How a small protein can grip the ComJ surface around Y17, F34 and W51

How can an 81-residue protein hold a surface that is greasy in the middle and charged around the edges? The target is the competence protein ComJ from Haloferula sp. BvORR071. At this site it shows M19, F34 and W51, which favor nonpolar partners, and Y17, which offers an aromatic ring. Around them lie the positive charges of K36 and R31 and the negative charges of E57, D97, E98 and D103. A binder has to cover the first group without leaving the second unpaired. The structures and the verdicts below all come from computation; nobody has measured binding here.

Target sequence: MNYNSSEPLFHDLYFSYSMFAIFDNAVGLPRVNFTKIHIAQGFGRNESGAWFHTPEEYGMAYLRVAVGPFEPTGEYDRAVSVPFRCVSGQVTLAGPDEGEGDDWTIELAPGDYLLTVAQRITQPEDEDHEAEEEIDLFFEPLAQPASRSEILIADEKMEPPAVLQEDGGIAGK

Starting binder sequence: GIKDSPELIEEAKALALQALRANFAEDGLTVLEILSVTSKPKARFLVVEYRVRVEEGIFNIRVMAFHDPEGFYILIQKLPN

The starting binder lays two neighboring strands across the greasy patch. From one, F66 reaches the target's W51 and M64 reaches Y17, M19 and P96. From the other, L75 touches M19, F34 and W51, while the backbone of I76 pairs with that of F34. Charged residues sit around them: D27 faces K36, K42 faces D97, R44 faces D103, R62 faces E57, and D68 and E70 face R31. This is the first incumbent, the design each new one is compared with until a better one replaces it.

Take V47F first. V47 lies on the binder's second strand and rests against the target's Y17. Does a larger, aromatic side chain improve that contact? The swap is predicted to be deleterious, so V47 stays. F47 still meets Y17 and gains no other partner. The contacts don't show where the cost arises; the extra bulk may simply fit poorly here.

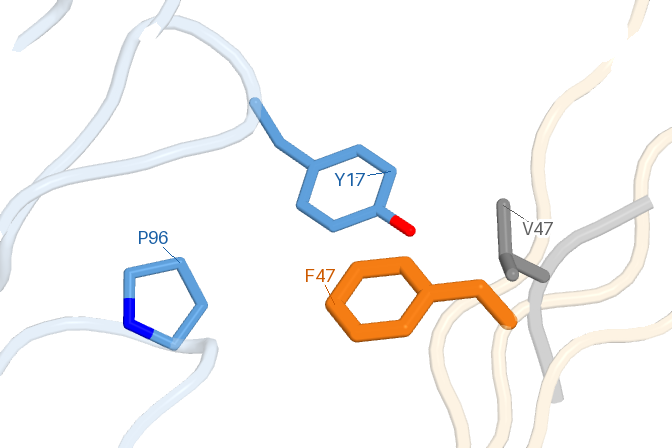
Close-up of V47F, with the old side chain in gray, the new one in orange and the target's Y17 and P96 in blue. In every panel, a dashed line is a polar contact in that particular model; some don't hold up in repeat predictions, and the text doesn't count them.

Next comes R44N, in a binder loop. R44 lies against the target's L29, its side chain hydrogen-bonds to the backbone of G95, and its charge pairs with D103. What happens when a short, neutral side chain takes over? The swap is predicted to be neutral, and the incumbent keeps R44. N44 has only faint contact with L29 and E98, so a salt bridge and a hydrogen bond vanish at no predicted cost. One inference is that this charge pair, at the edge of the site, contributes little overall.

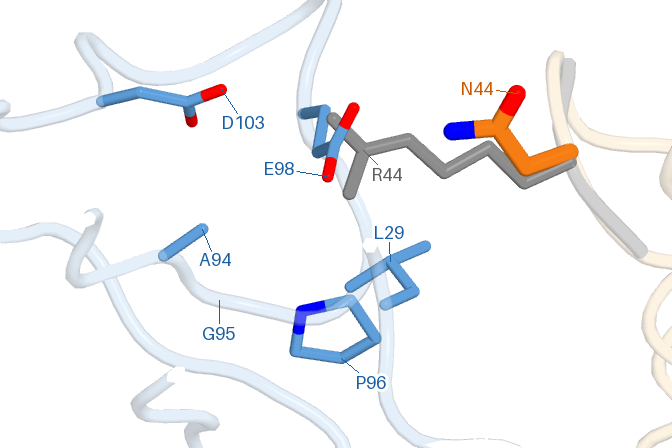
Close-up of R44N, with the target's L29, A94, G95, P96, E98 and D103.

F45Y+I76E changes two strands at once. F45 touches the target's Y17, P96 and D97; I76 pairs with F34 through its backbone. Can a hydroxyl at 45 and a negative charge at 76 be absorbed? Together they are predicted to be deleterious, and neither is kept. Yet Y45 holds all its old neighbors and adds a hydrogen bond to D97, and E76 keeps its backbone pairing. The only listed loss is K42's packing against D97. The contacts don't explain the result, and the two swaps can't be told apart.

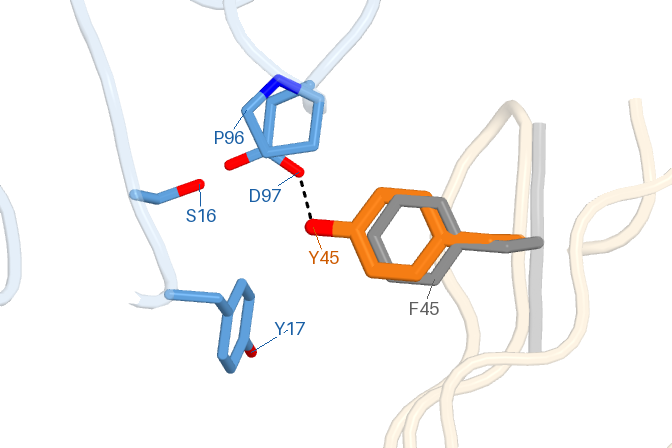
Close-up of F45Y, with the target's S16, Y17, P96 and D97.

Q77R tests the end of the binder's fourth strand. The side chain of Q77 hydrogen-bonds to the backbone of the target's Y17 and lies against I39. Does a longer, positive side chain do more? It is predicted to be neutral, so Q77 remains. R77 makes the same two contacts. Nearby, Y73 gains contact with V32, including a hydrogen bond to its backbone, while I76 loses its backbone pairing with F34. Those changes may offset each other.

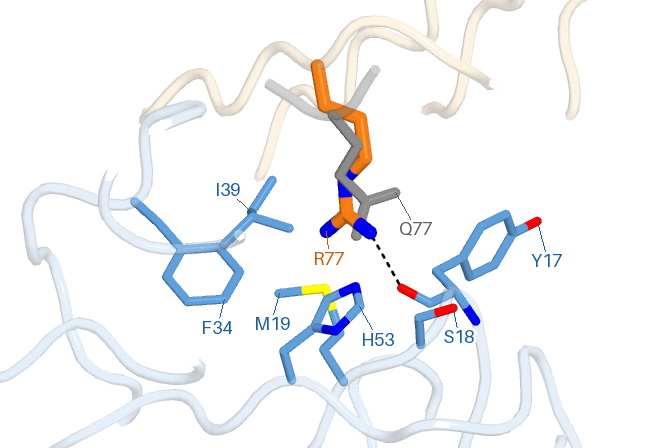
Close-up of Q77R, with the target's Y17, S18, M19, F34, I39 and H53.

R44K+R62H alters two positive residues. R44 has the contacts already described; R62, on the third strand, lies along the target's Y17 and pairs with E57. Would a shorter lysine and a histidine do the same work? The pair is predicted to be deleterious, and the incumbent stands. K44 still reaches L29 and D103 but loses the hydrogen bond to G95. H62 grazes Y17 and no longer pairs with E57. K42 and M64 also come away from Y17, and Q77 from I39, although the backbone of G71 gains a hydrogen bond to R31. Thinner cover over Y17 is a plausible reason, but the design doesn't show which swap is responsible.

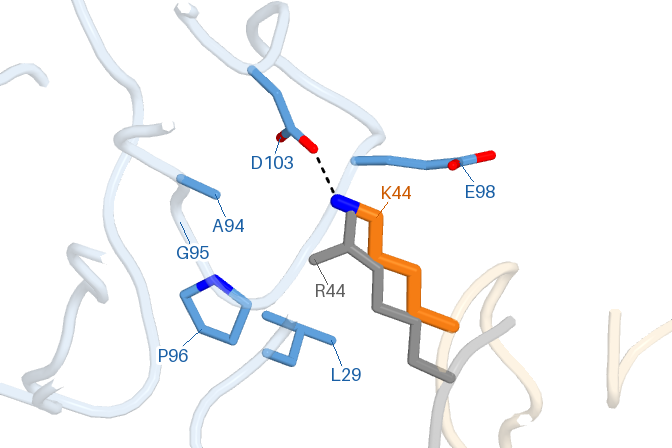
Close-up of R44K, with the target's L29, A94, G95, P96, E98 and D103.

N23Y turns to the binder's first helix, where N23 has no steady contact with the target. Can a large aromatic side chain find something to hold? This swap is predicted to be strongly beneficial, and Y23 is carried forward in a new incumbent. Y23 now lies against the target's K36 and hydrogen-bonds to it through its own backbone. Farther away, D68 and E70 settle against R31, G71's backbone hydrogen-bonds to R31, and Q77 loses touch with I39. A likely reason is that the broad tyrosine ring covers the long lysine side chain, which the small asparagine leaves alone.

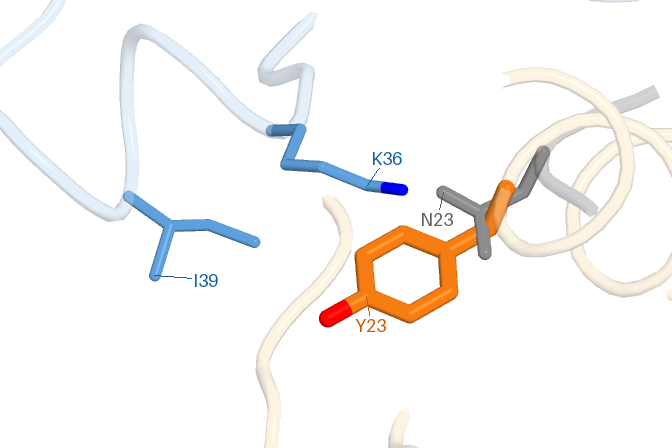
Close-up of N23Y, with the target's K36 and I39.

With Y23 in place, consider Y73K. Y73, on the fourth strand, packs against the target's P30 and R31. Can a flexible, positive side chain replace the ring? The swap is predicted to be strongly deleterious, and Y73 stays. The model no longer places the binder with any confidence, so there are no new contacts to read. A reasonable inference is that lysine gives up the aromatic surface and brings a positive charge close to R31, which is also positive.

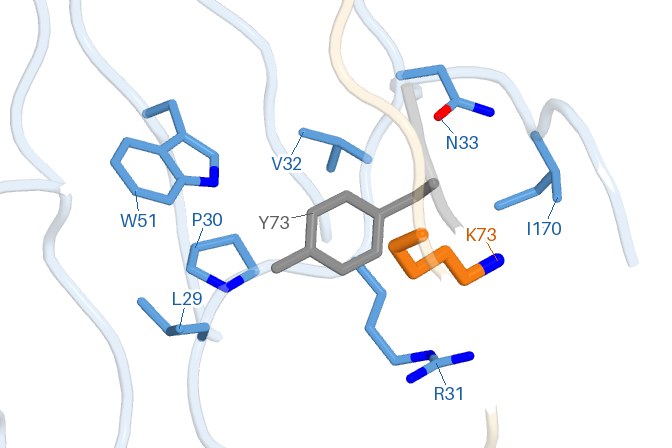
Close-up of Y73K, with the target's L29, P30, R31, V32, N33, W51 and I170.

M64A+F66I trims two residues on the third strand. M64 touches the target's Y17, M19 and P96, and F66 touches W51. How much of this greasy surface can be spared? Together the swaps are predicted to be strongly deleterious, and both are dropped. Again the binder's placement becomes uncertain, so its contacts can't be trusted. Both new side chains are smaller, and lost nonpolar cover is the likely cause, though the two can't be weighed separately.

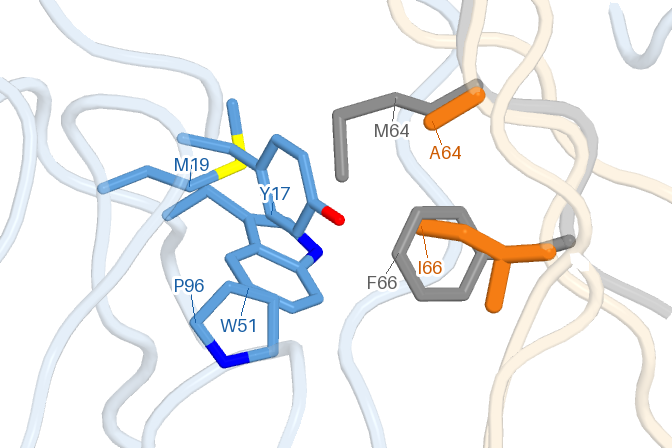
Close-up of M64A and F66I, with the target's Y17, M19, W51 and P96.

L75F keeps the fourth strand greasy but adds a ring. L75 already touches the target's M19, F34 and W51. Is there anything left to gain? The swap is predicted to be beneficial, and F75 joins Y23 in the incumbent. F75 meets the same three residues. R44 gains contact with E98, while Y73 leaves P30 and Q77 loses its hydrogen bond to the backbone of Y17. Since the central partners don't change, the likely gain is in quality: a larger aromatic surface facing M19 and two aromatic residues.

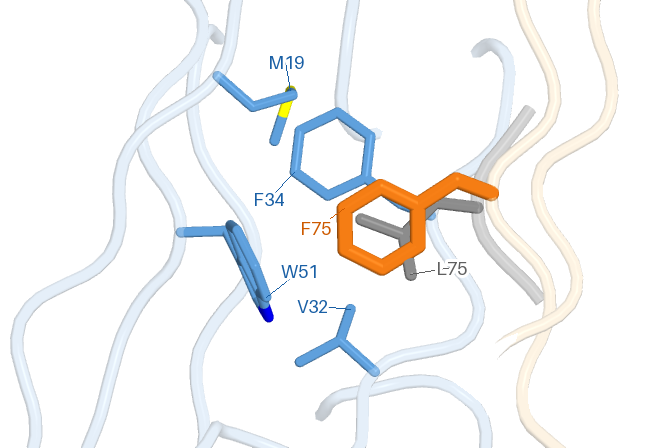
Close-up of L75F, with the target's M19, V32, F34 and W51.

A43V+F75V then asks about size at the same spot. A43, in a loop, rests against the target's E98, and F75 covers M19, F34 and W51. Does a small branched side chain at 75 serve as well as the ring? The pair is predicted to be deleterious, and the incumbent keeps A43 and F75. V75 still touches M19 and F34 but loses W51, and V43 hardly meets E98. I76 also loses its contacts with F34 and T35, while Y73 regains P30 and Q77 regains the backbone of Y17. The loss of W51 fits the idea that size matters at 75, but V43 may share the blame.

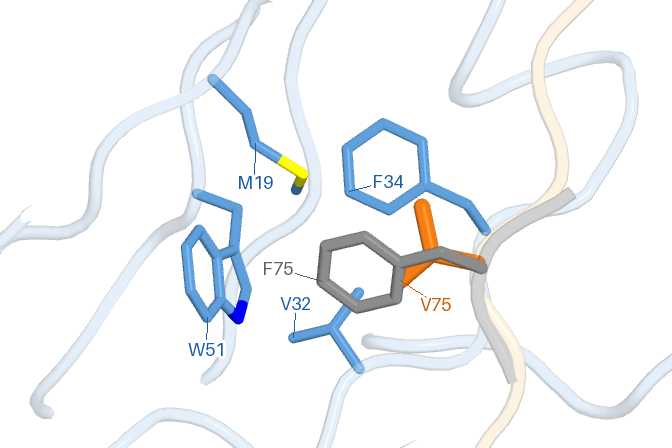
Close-up of F75V, with the target's M19, V32, F34 and W51.

Y73R returns to the tyrosine, which now lies against the target's R31 and V32. Arginine is longer than lysine and has a flat end group. Is that enough? It is predicted to be strongly deleterious, so Y73 stays. R73 keeps both neighbors and even adds I170, but the backbone hydrogen bond from G71 to R31 disappears. Contact alone evidently isn't the issue; as with lysine, a second positive charge beside R31 is a likely reason.

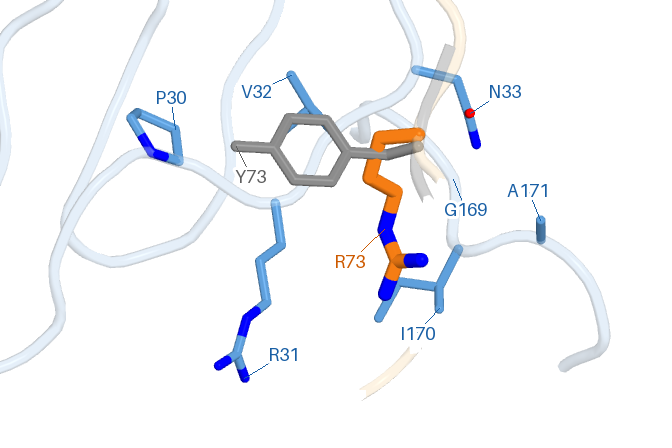
Close-up of Y73R, with the target's P30, R31, V32, N33, G169, I170 and A171.

Q77L makes the strand's end nonpolar. Q77 now touches only the target's I39. Does a greasy side chain suit that neighbor better? The swap is predicted to be neutral, and Q77 is retained. L77 keeps the contact with I39 and finds nothing new, which is perhaps why little changes.

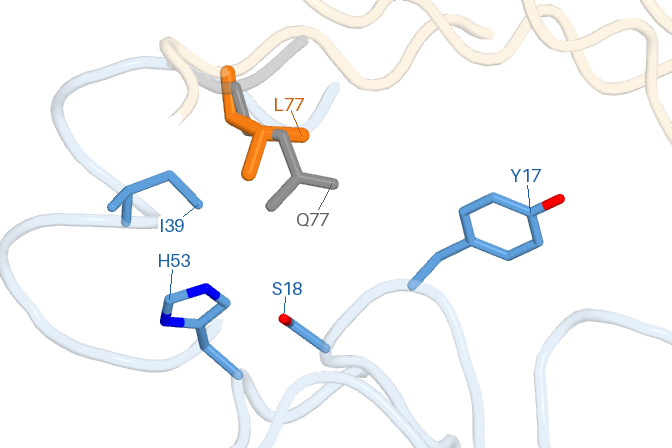
Close-up of Q77L, with the target's Y17, S18, I39 and H53.

R62V+E70Y removes two charges. R62 lies along the target's Y17 and pairs with E57; E70 lies against R31 and pairs with it. Does the complex need both salt bridges? The pair is predicted to be neutral, and the incumbent is unchanged. V62 still covers Y17 and Y70 still covers R31, though both charge pairs are gone. F66 loses P96, Y73 regains P30, and Q77 now hydrogen-bonds to H53 and to the backbone of Y17. Retained packing and these new contacts may make up for the lost charges.

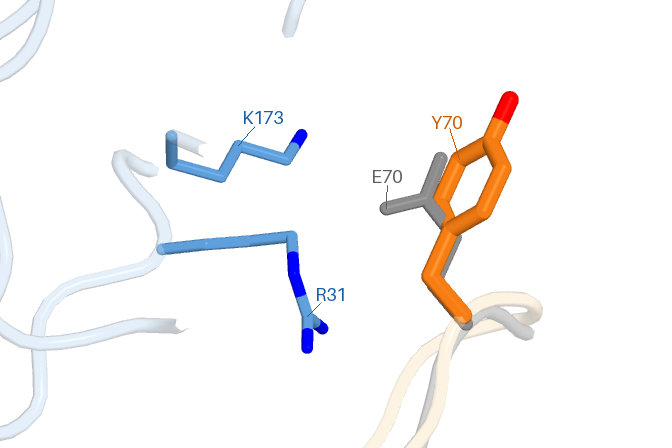
Close-up of E70Y, with the target's R31 and K173.

F66E+F75A strikes the middle of the patch. F66 touches the target's W51 and P96, and F75 covers M19, F34 and W51. Can a salt bridge pay for lost rings? The pair is predicted to be strongly deleterious, and both phenylalanines stay. E66 does pair with R31, but A75 keeps only M19 and F34, and the whole binder shifts. F45 moves from Y17 to W51, E70 stops packing against R31, and R44 leaves E98. The likely reason is that a charge and a tiny side chain are poor substitutes for greasy cover, though their shares can't be separated.

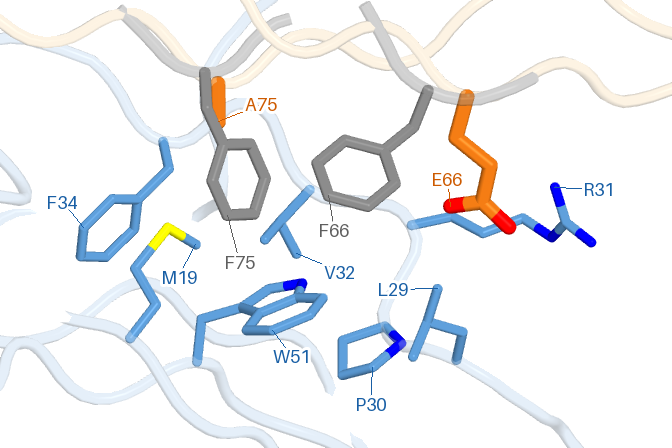
Close-up of F66E and F75A, with the target's M19, L29, P30, R31, V32, F34 and W51.

F66Y+I76W keeps both positions aromatic. F66 still touches the target's W51 and P96; I76 pairs with F34 through its backbone and rests on T35. Is any ring good enough? The pair is predicted to be strongly deleterious, and neither swap is kept. Y66 abandons W51 and P96 for L29. W76 packs against F34 and I39 but loses the backbone pairing. Y73 also leaves V32, and G71 loses its hydrogen bond to R31. The larger tryptophan may disturb the strand, but Y66 loses important neighbors too, so the cause remains shared.

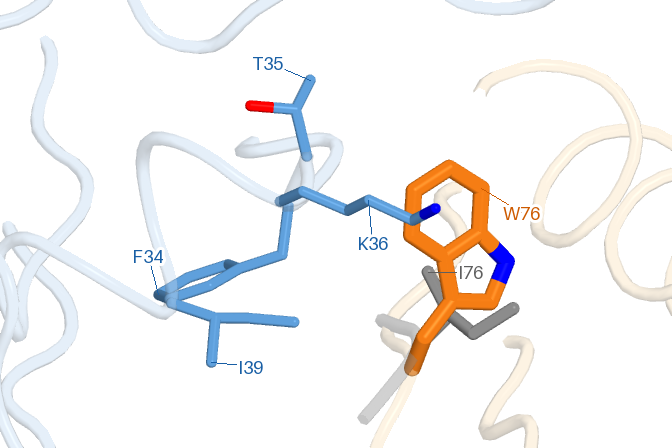
Close-up of I76W, with the target's F34, T35, K36 and I39.

Q18E+Q77E adds two negative charges. Q18, on the first helix, has no steady contact with the target, and Q77 rests on I39. Does charge help at either place? The pair is predicted to be beneficial, and both swaps enter the incumbent. E18 still touches nothing steadily. E77 keeps I39, packs against H53 and hydrogen-bonds to it. That new polar partner is a plausible source of the gain, but E18 was never tested alone, so the credit stays open.

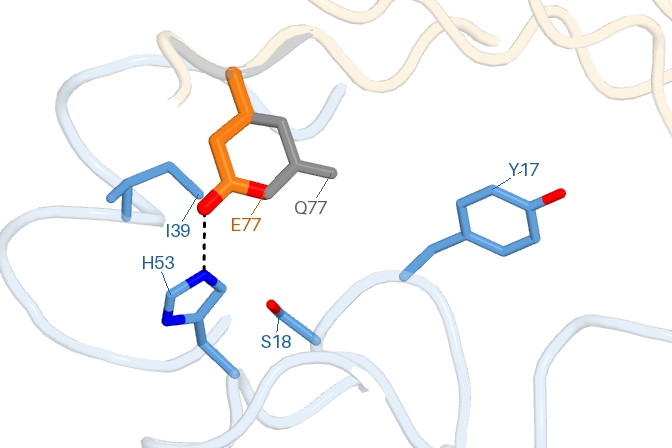
Close-up of Q77E, with the target's Y17, S18, I39 and H53.

The best design overall therefore carries N23Y, L75F, Q18E and Q77E, and it is predicted to be far better than the starting binder, with a confidently modelled interface.

Final binder sequence: GIKDSPELIEEAKALALEALRAYFAEDGLTVLEILSVTSKPKARFLVVEYRVRVEEGIFNIRVMAFHDPEGFYIFIEKLPN

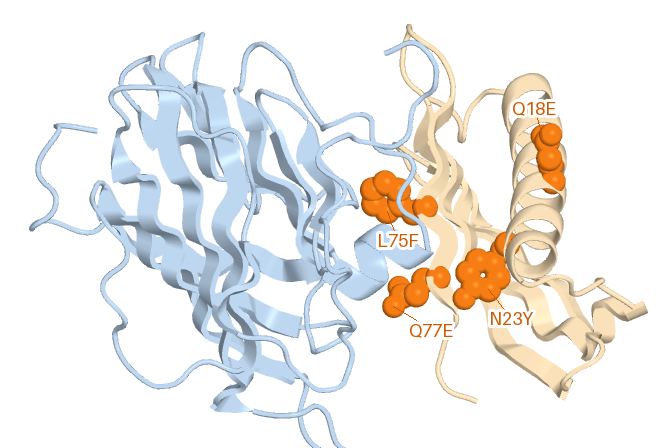
The whole final complex, with the target in pale blue, the binder in pale orange and the side chains that differ from the start as orange spheres.

What, then, does this target want from a binder? The predictions favor a greasy, largely aromatic center. Position 75 does best with phenylalanine against M19, F34 and W51; leucine is serviceable, while the designs with valine or alanine fare worse, each alongside another swap. Position 66 seems to want phenylalanine against W51 and P96, since isoleucine, glutamate and tyrosine all appear in strongly deleterious pairs. M64 probably belongs to the same cover, though it was only tested with F66. At 76, keeping isoleucine and its backbone pairing with F34 is the cautious choice.

Around that center, chemistry has to match the neighbor. Position 73 wants tyrosine beside R31 and V32, and positive charge there is best avoided. Position 23 rewards a broad ring over K36. Position 77 tolerates arginine and leucine, but glutamate, which can reach H53, looks most promising. Valine suits 47 better than phenylalanine does.

The charged rim is more forgiving. Losing the salt bridge at 44 costs nothing in the predictions, and neither does losing those at 62 and 70 together, where the replacements still cover Y17 and R31. So the predictions favor securing the greasy center first, then adding edge contacts that suit their neighbors, and not counting on a salt bridge to repay a lost ring.